# Side-chain swaps in a minibinder against cyanobacterial ecotin

The target is ecotin from Cyanophyceae, a member of a family known for inhibiting serine proteases.

Target sequence: MALGWAGSLALLACAPMVRAVPRLDLKPYPAPAAGEVRWVIQLPGVLRPSPDPLLSPSPADWRVELIVGRELEVDCNRVMLNGRIRRESLPGWGYAIYRVSGGELGPSTRMACPPEPPPRRAFVPLAGPPTVVPYNASLPIVIYAPKDLQVRWRLWKAETRQQEARRQ

Starting minibinder, 68 residues: QEPSEEFLQELFRLFNDFLQYSKNHGEHPELTKKYKGEDGFNFTQEEFLRLLKKYREPFIEFLRRKAQ

In silico complex, binder last:
Amino acid sequence: MALGWAGSLALLACAPMVRAVPRLDLKPYPAPAAGEVRWVIQLPGVLRPSPDPLLSPSPADWRVELIVGRELEVDCNRVMLNGRIRRESLPGWGYAIYRVSGGELGPSTRMACPPEPPPRRAFVPLAGPPTVVPYNASLPIVIYAPKDLQVRWRLWKAETRQQEARRQ
Amino acid sequence: QEPSEEFLQELFRLFNDFLQYSKNHGEHPELTKKYKGEDGFNFTQEEFLRLLKKYREPFIEFLRRKAQ
């Protein structure tokens, strides 16, 4: 009796991966316009430190990369999408939103491609530098994008080590 | 009865309004210097409830003014 009860308790006592946070609802955020989709990223709570000692243990050192694009058939010619992600503040509230424009094909070569490798479908992101935003699990990340684009995301984590820049 | 998740979300939204108001008017600097806009202070649930207790009176006063 006691062994089963104690064993069950030990097996059920998993350390939580994240700590709970209070969360803002979507009431402050406007509905999308015609031809737009409102994308919402709800981050997990305060993340536990990474076990990798090369990565910062601080929960404040996470960042979120926003990745906007769409599936296209790609061959040996490089395919690019024009567009940008712009951060805006909601009037009155001050919460950030992200508004996406573009998504059209950019300039591309028109080479005759060899038969191998054959064309394949791939997710093609907007050209340009990555869009990286703060990690705050209490706030939704809200992105308004044209309906033919999709929004993906992933996390970045800072290294533990800082290096001093040179005076020159 | 335990408060609903929706009530806690609404309470948190109102508390964020209070933080923004306090920052804009230079009130409660010990609280607001941790608020960084979109970078914001990541409150654990426990920290949030503790701050609600500590700032209850000015928060309630803020809510009364907002309701006018």
């Amino acid at each position: 009796m006691a062994l089963g009860w104690a064993g069950s308790l030990a097996l059920l006592a998993c350390a939580p991966m994240v700590r709970a946070v209070p969360r803002l609802d979507l009431k402050p955020y406007p509905a999308p316009a015609a031809g737009e989709v409102r994308w919402v990223i709800q981050l997990p709570g305060v993340l536990r430190p990474s076990p990798d000692p090369l990565l910062s243990p601080s929960p404040a050192d996470w960042r979120v990369e926003l990745i906007v694009g769409r599936e296209l058939e790609v061959d040996c010619n490089r395919v690019m999408l024009n567009g940008r992600i712009r951060r805006e503040s909601l009037p009155g509230w001050g919460y950030a939103i992200y508004r996406v424009s573009g998504g059209e094909l950019g300039p591309s070569t028109r080479m005759a491609c060899p038969p191998e490798p054959p064309p394949r479908r791939a997710f093609v992101p907007l050209a340009g530098p990555p869009t990286v935003v703060p990690y705050n699990a209490s706030l939704p990340i809200v992105i308004y994008a044209p309906k033919d684009l999709q929004v993906r995301w992933r996390l970045w984590k800072a290294e533990t080590r800082q290096q001093e820049a040179r005076r020159q | 009865q335990e408060p609903s998740e929706e009530f806690l979300q609404e309470l948190f939204r109102l508390f964020n309004d209070f933080l923004q108001y306090s920052k804009n008017h230079g009130e409660h600097p010990e609280l607001t210097k941790k608020y960084k806009g979109e970078d914001g202070f990541n409150f654990t649930q426990e920290e949030f409830l503790r701050l609600l207790k500590k700032y209850r009176e000015p928060f309630i006063e803020f809510l009364r003014r907002k309701a006018q």

The site is mostly loop. It takes in the target's stretch from R19 to P28, V46, a patch formed by R87, W93, Y95 and A96, and the loop from P134 to L139. The binder faces it with helix 1, a loop and the start of helix 3.

All structures and binding outcomes here come from computation, not measurement. Each variant is built from and compared with the current lead, initially the starting design.

## D39→L/F41→I

D39→L/F41→I greatly weakens predicted binding. In the lead's loop, D39 rests against target P134 and F41 grazes target N136. The variant cannot be placed reliably on the target, so the new aliphatic side chains offer no contacts to interpret.

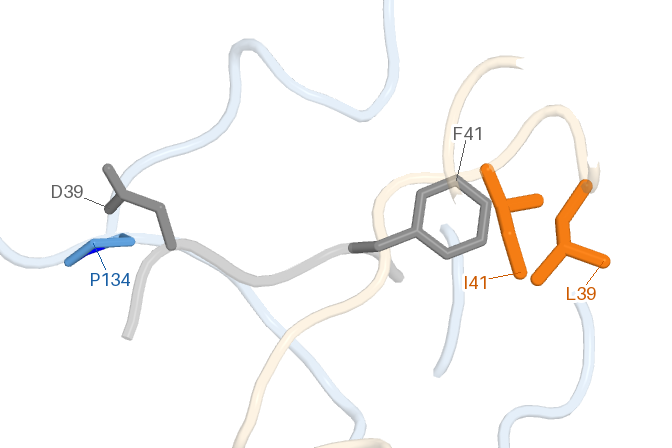
D39→L/F41→I laid onto the lead's pose by target P134, with old side chains gray, new ones orange and target residues blue. Each close-up shows one of several predicted models, with close polar atoms joined by dashes; the discussion ignores those that don't recur across predictions.

## Q9→N/N16→P

The predicted affinity of Q9→N/N16→P comes out far behind the current lead. On helix 1, Q9 lies against target D25 and N16 just reaches target Y95. No dependable pose emerges afterwards. Proline may disrupt the helix, and the shorter asparagine may fall short of D25.

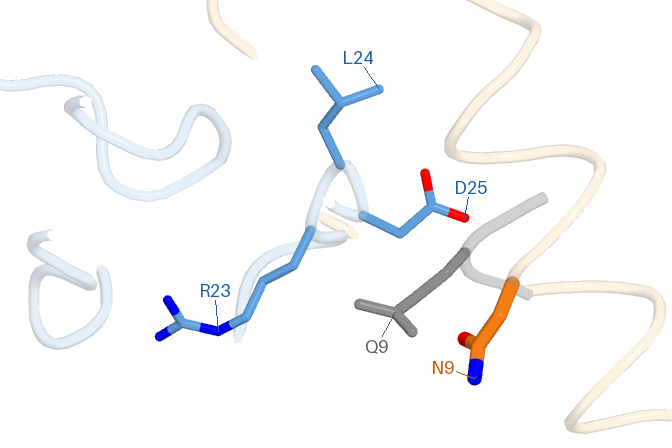
Q9→N overlaid on the lead's pose, with target R23, L24 and D25.

## Q20→H/D39→N

With Q20→H/D39→N, the binder is predicted to hold the target much more tightly. Q20 on helix 1 only brushes target W93, whereas histidine packs against it, plausibly because a flat ring suits the indole. In the loop, N39 sheds a negative charge and eases away from target P134. Either swap could be responsible, and both carry forward in the new lead.

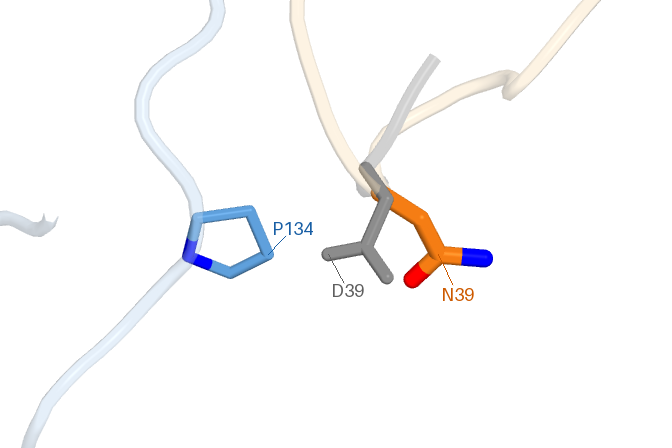
D39→N beside target P134.

## E10→Y/F48→L

Edited by E10→Y/F48→L, the binder is expected to bind far less strongly. E10 on helix 1 hardly meets target D25, while F48 on helix 3 presses on target P22. The variant's placement is uncertain. Aromatic rings pair well with proline, so leucine may be a poor substitute.

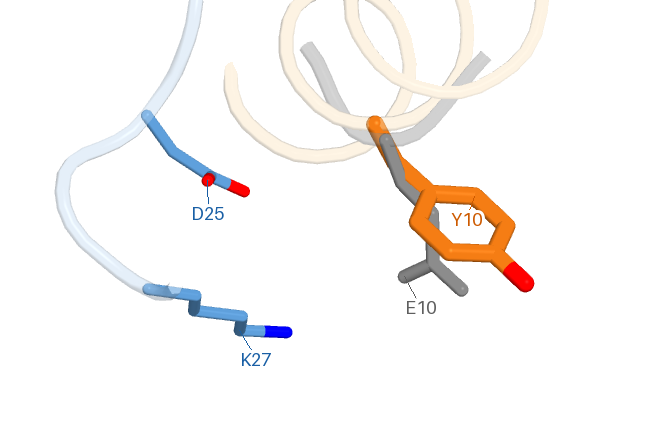
E10→Y overlaid on the lead's pose, with target D25 and K27.

## F41→Q/Q45→E

Computed binding for F41→Q/Q45→E is far worse than for the current lead. The lead's loop residue F41 now packs against target V46 and shares a backbone hydrogen bond with Y135. Binder Q45, on helix 3, bonds backbone to backbone with target A20 and lies along A20, V21 and P22. The variant finds no settled pose, perhaps because both swaps add polarity against nonpolar surfaces.

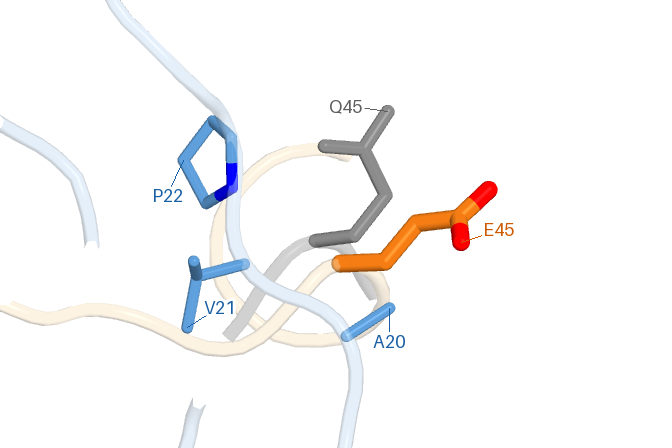
Q45→E overlaid on the lead's pose, with target A20, V21 and P22.

## F43→H/Q45→Y

For F43→H/Q45→Y, predicted affinity declines sharply. The lead's loop residue F43 and nearby Q45 both lean on target P22, and the variant has no trustworthy pose. Histidine may be too polar for this spot, or tyrosine too bulky.

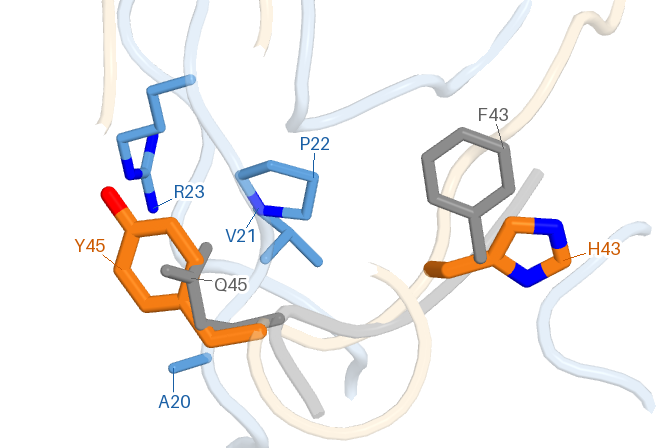
F43→H/Q45→Y overlaid on the lead's pose, with target A20 to R23.

## T44→I/Q45→E

T44→I/Q45→E severely weakens modelled binding. The lead's loop residue T44 skims target R19 to P22 and V46, and Q45 makes closer contact. No reliable complex results. Both variants with E45 fare badly, suggesting that charge is unwelcome there, although it is never tested alone.

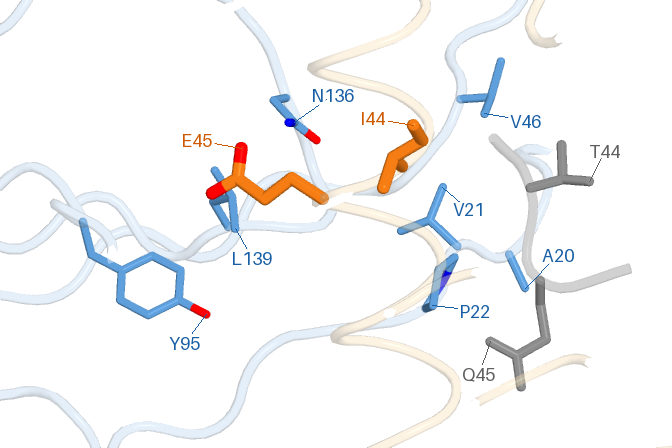
T44→I/Q45→E overlaid on the lead's pose, with target residues including A20, V21, P22 and V46.

## F62→Y/K66→A

Set against the current lead, F62→Y/K66→A trails far behind in predicted affinity. Neither helix 3 position keeps a consistent contact with the target, before or after. The contacts do not explain this result.

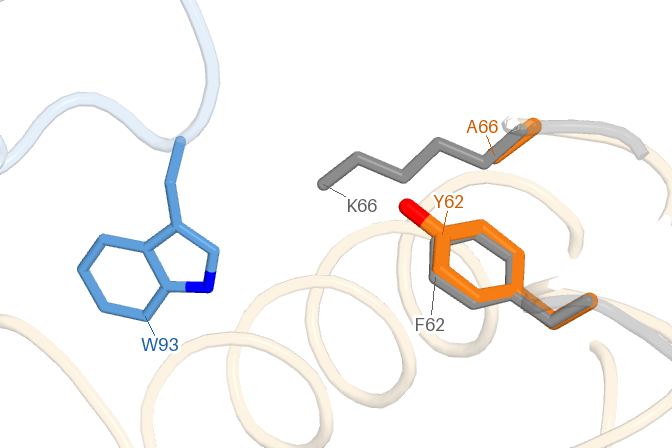
F62→Y/K66→A, shown with target W93.

## K36→A/F41→G

Once K36→A/F41→G is made, the modelled binder holds on much more loosely. In the lead's loop, K36 only grazes target A60, while F41 engages target V46 and Y135. The variant's pose is unresolved. Glycine removes the ring that covers V46 and may also slacken the loop.

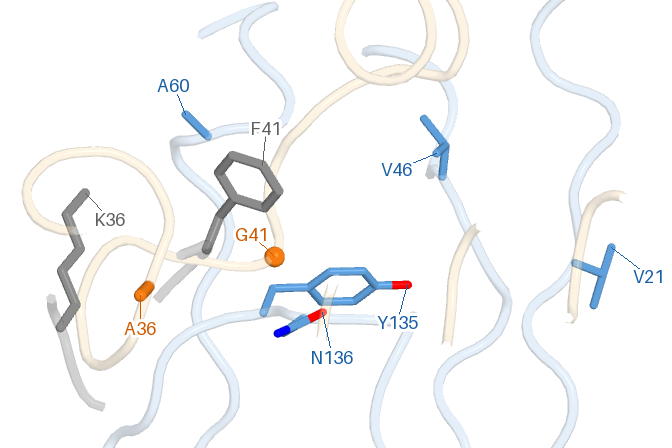
K36→A/F41→G with target V21, V46, A60, Y135 and N136.

## N16→L/F43→W

With N16→L/F43→W, the binder is expected to bind more strongly. On helix 1, N16's hydrogen bond to target Y95 gives way to leucine packing, a reasonable match for an aromatic face. In the loop, W43 lightly touches target V21, P22 and S138, where F43 sits firmly on P22.

Elsewhere, binder Q9 gains packing with target R23 and binder R13 with target D25, while binder D17 loses its packing on target W93. The gain cannot be assigned to one swap, and both join the lead.

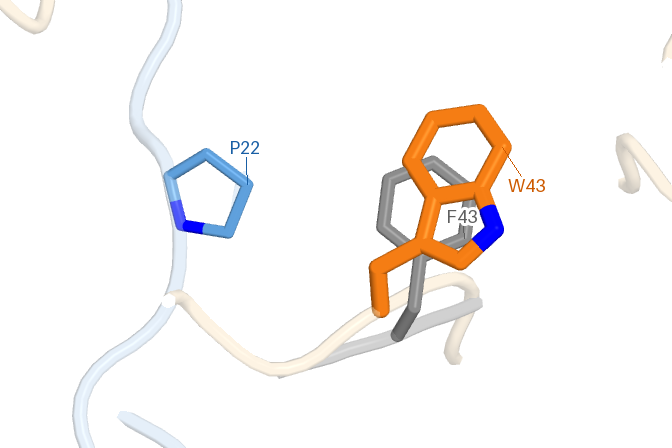
F43→W beside target P22.

## E5→Q/R13→H

Predicted binding for E5→Q/R13→H is much poorer than for the current lead. On helix 1, E5 scarcely reaches target R23, but R13 lies across target L24, D25, K27 and P28 and forms a salt bridge with D25. The variant cannot be positioned with confidence. Histidine, shorter and mostly neutral, probably cannot replace that bridge.

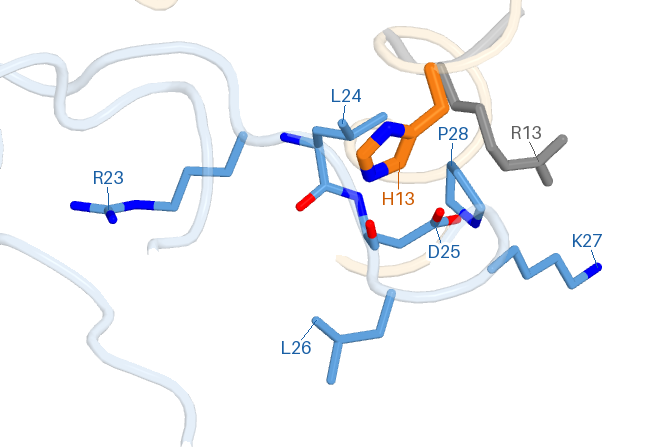
R13→H overlaid on the lead's pose, with target R23 to P28.

## H20→N/W43→F

For H20→N/W43→F, computed affinity falls steeply. The swaps remove the ring that meets target W93 and shrink the one near target P22, leaving no dependable pose. Earlier leads tolerate F43, so suspicion falls on N20, though F43 may behave differently alongside L16.

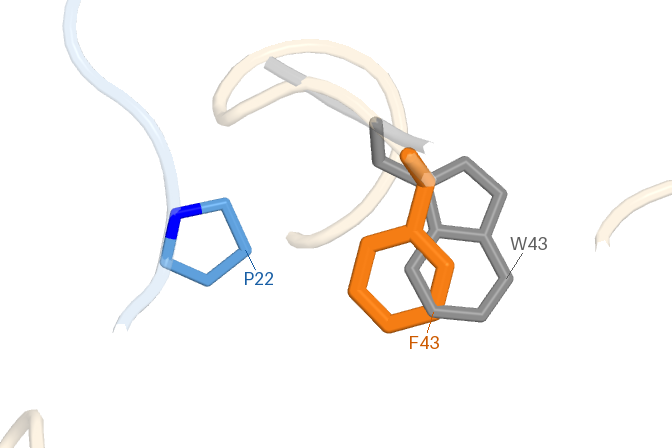
W43→F overlaid on the lead's pose, with target P22.

## R13→Q/E38→F

R13→Q/E38→F greatly reduces predicted binding. The lead has salt bridges from R13 on helix 1 to target D25 and from loop residue E38 to target R87. Neutral replacements can form neither, which may be why the variant lacks a clear placement.

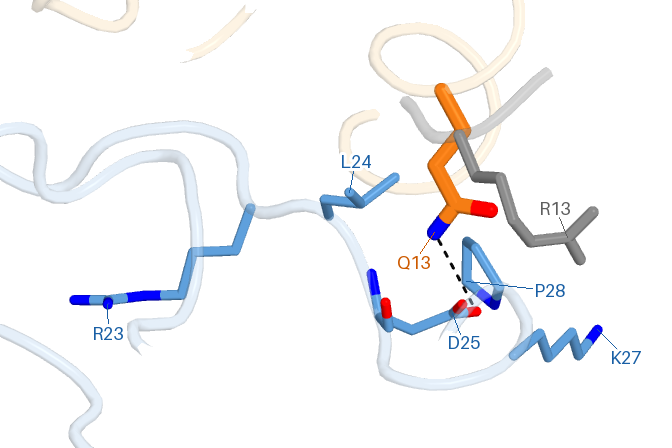
R13→Q with target R23, L24, D25, K27 and P28.

## E10→R/Y21→F

The predicted affinity of E10→R/Y21→F comes out about even with the current lead. Both helix 1 positions stay peripheral, with 10 brushing target D25 and 21 brushing target W93. Binder R13 no longer sits near the like charge of target K27, with no evident net benefit. Neither swap is kept.

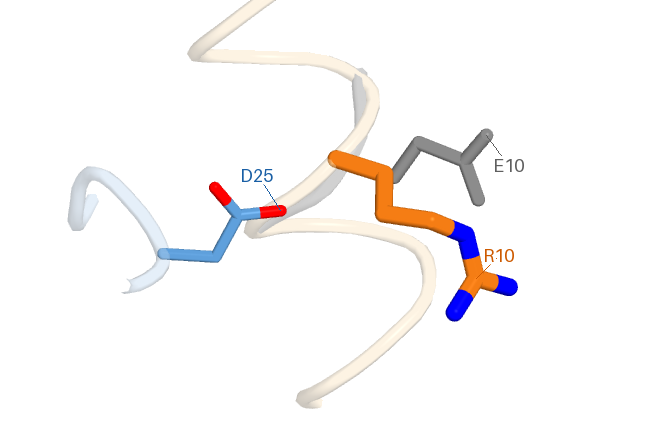
E10→R beside target D25.

## F12→M/G40→H

With F12→M/G40→H in place, the binder is predicted to bind far more loosely. On helix 1, F12 nestles among target P22, R23, L24 and S138, while the backbone of loop residue G40 hydrogen-bonds to target N136. No convincing pose remains. Methionine lacks the flat ring, and histidine may resist a backbone shape that glycine allows.

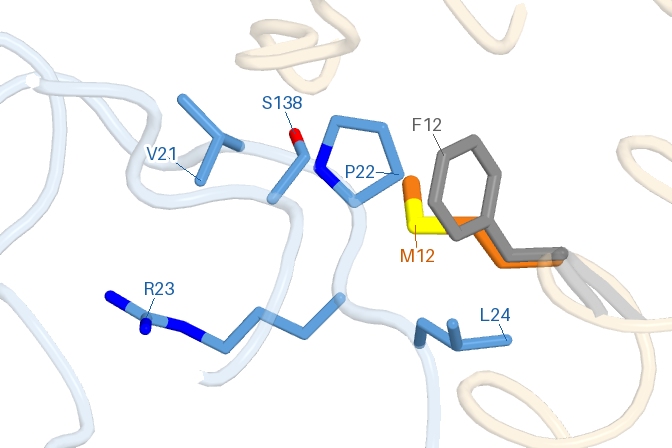
F12→M overlaid on the lead's pose, with target V21 to L24 and S138.

## F12→W/H20→W

If edited by F12→W/H20→W, the binder is expected to bind much less strongly. On helix 1, W12 keeps phenylalanine's contacts and adds a hydrogen bond to the backbone of target S138. W20 trades packing on target W93 for a bond to its backbone and contact with G94.

Binder L16 gains contact with target L24, and binder D17 with target W93. However, binder R13 loses its salt bridge to target D25 and its packing on D25 and K27. The larger rings may shift the helix, costing more than the new contacts return.

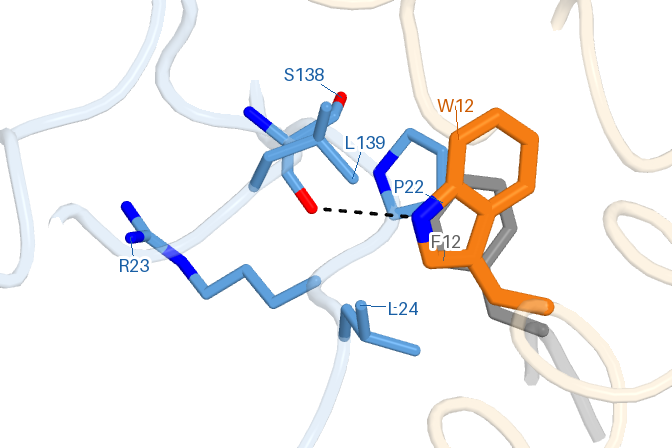
F12→W with target P22, R23, L24, S138 and L139.

## Q9→F/E46→Q

Modelled binding for Q9→F/E46→Q is far worse than for the current lead. Q9 on helix 1 rests on target R23 and D25, whereas E46 on helix 3 has no lasting target contact. The variant's pose is unreliable. Phenylalanine may be ill suited to those charged neighbours, though an indirect effect of Q46 is possible.

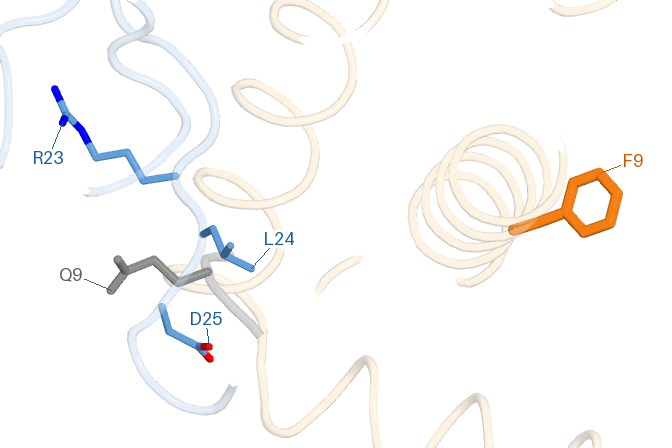
Q9→F overlaid on the lead's pose, with target R23, L24 and D25.

## N16→L/Q20→H/D39→N/F43→W

The best design overall carries these four swaps and is predicted to bind far better than the start, with a confidently modelled interface.

Final sequence: QEPSEEFLQELFRLFLDFLHYSKNHGEHPELTKKYKGENGFNWTQEEFLRLLKKYREPFIEFLRRKAQ

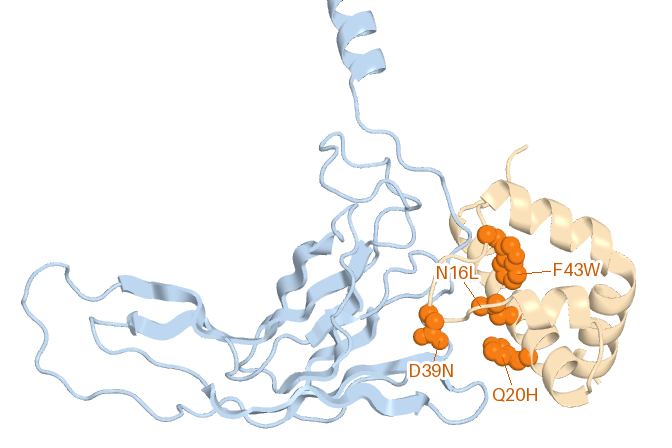
The whole final complex, with the target pale blue, the binder pale orange and side chains that differ from the start as orange spheres.

## What this target wants from a binder

Every variant pairs two swaps, so preferences at single positions are inferences. On binder helix 1, the predictions favor polar Q9 beside target R23 and D25, F12 against target P22 to L24 and S138, and a long, positive R13 bridging to target D25. Further along, they favor nonpolar L16 on target Y95 and the compact ring of H20 on target W93, which also hydrogen-bonds to binder D17.

In the binder's loop, they favor acidic E38 facing target R87, neutral N39, glycines at 37 and 40 whose backbones bond to target N136, and aromatic F41 on target V46. Around target A20 to P22, they favor uncharged Q45 with aromatic W43 and F48.

The predictions argue against removing the salt bridges, putting proline in helix 1, stripping the rings from binder positions 12, 41 or 48, placing charge or bulk at 45, and enlarging both 12 and 20 to tryptophan.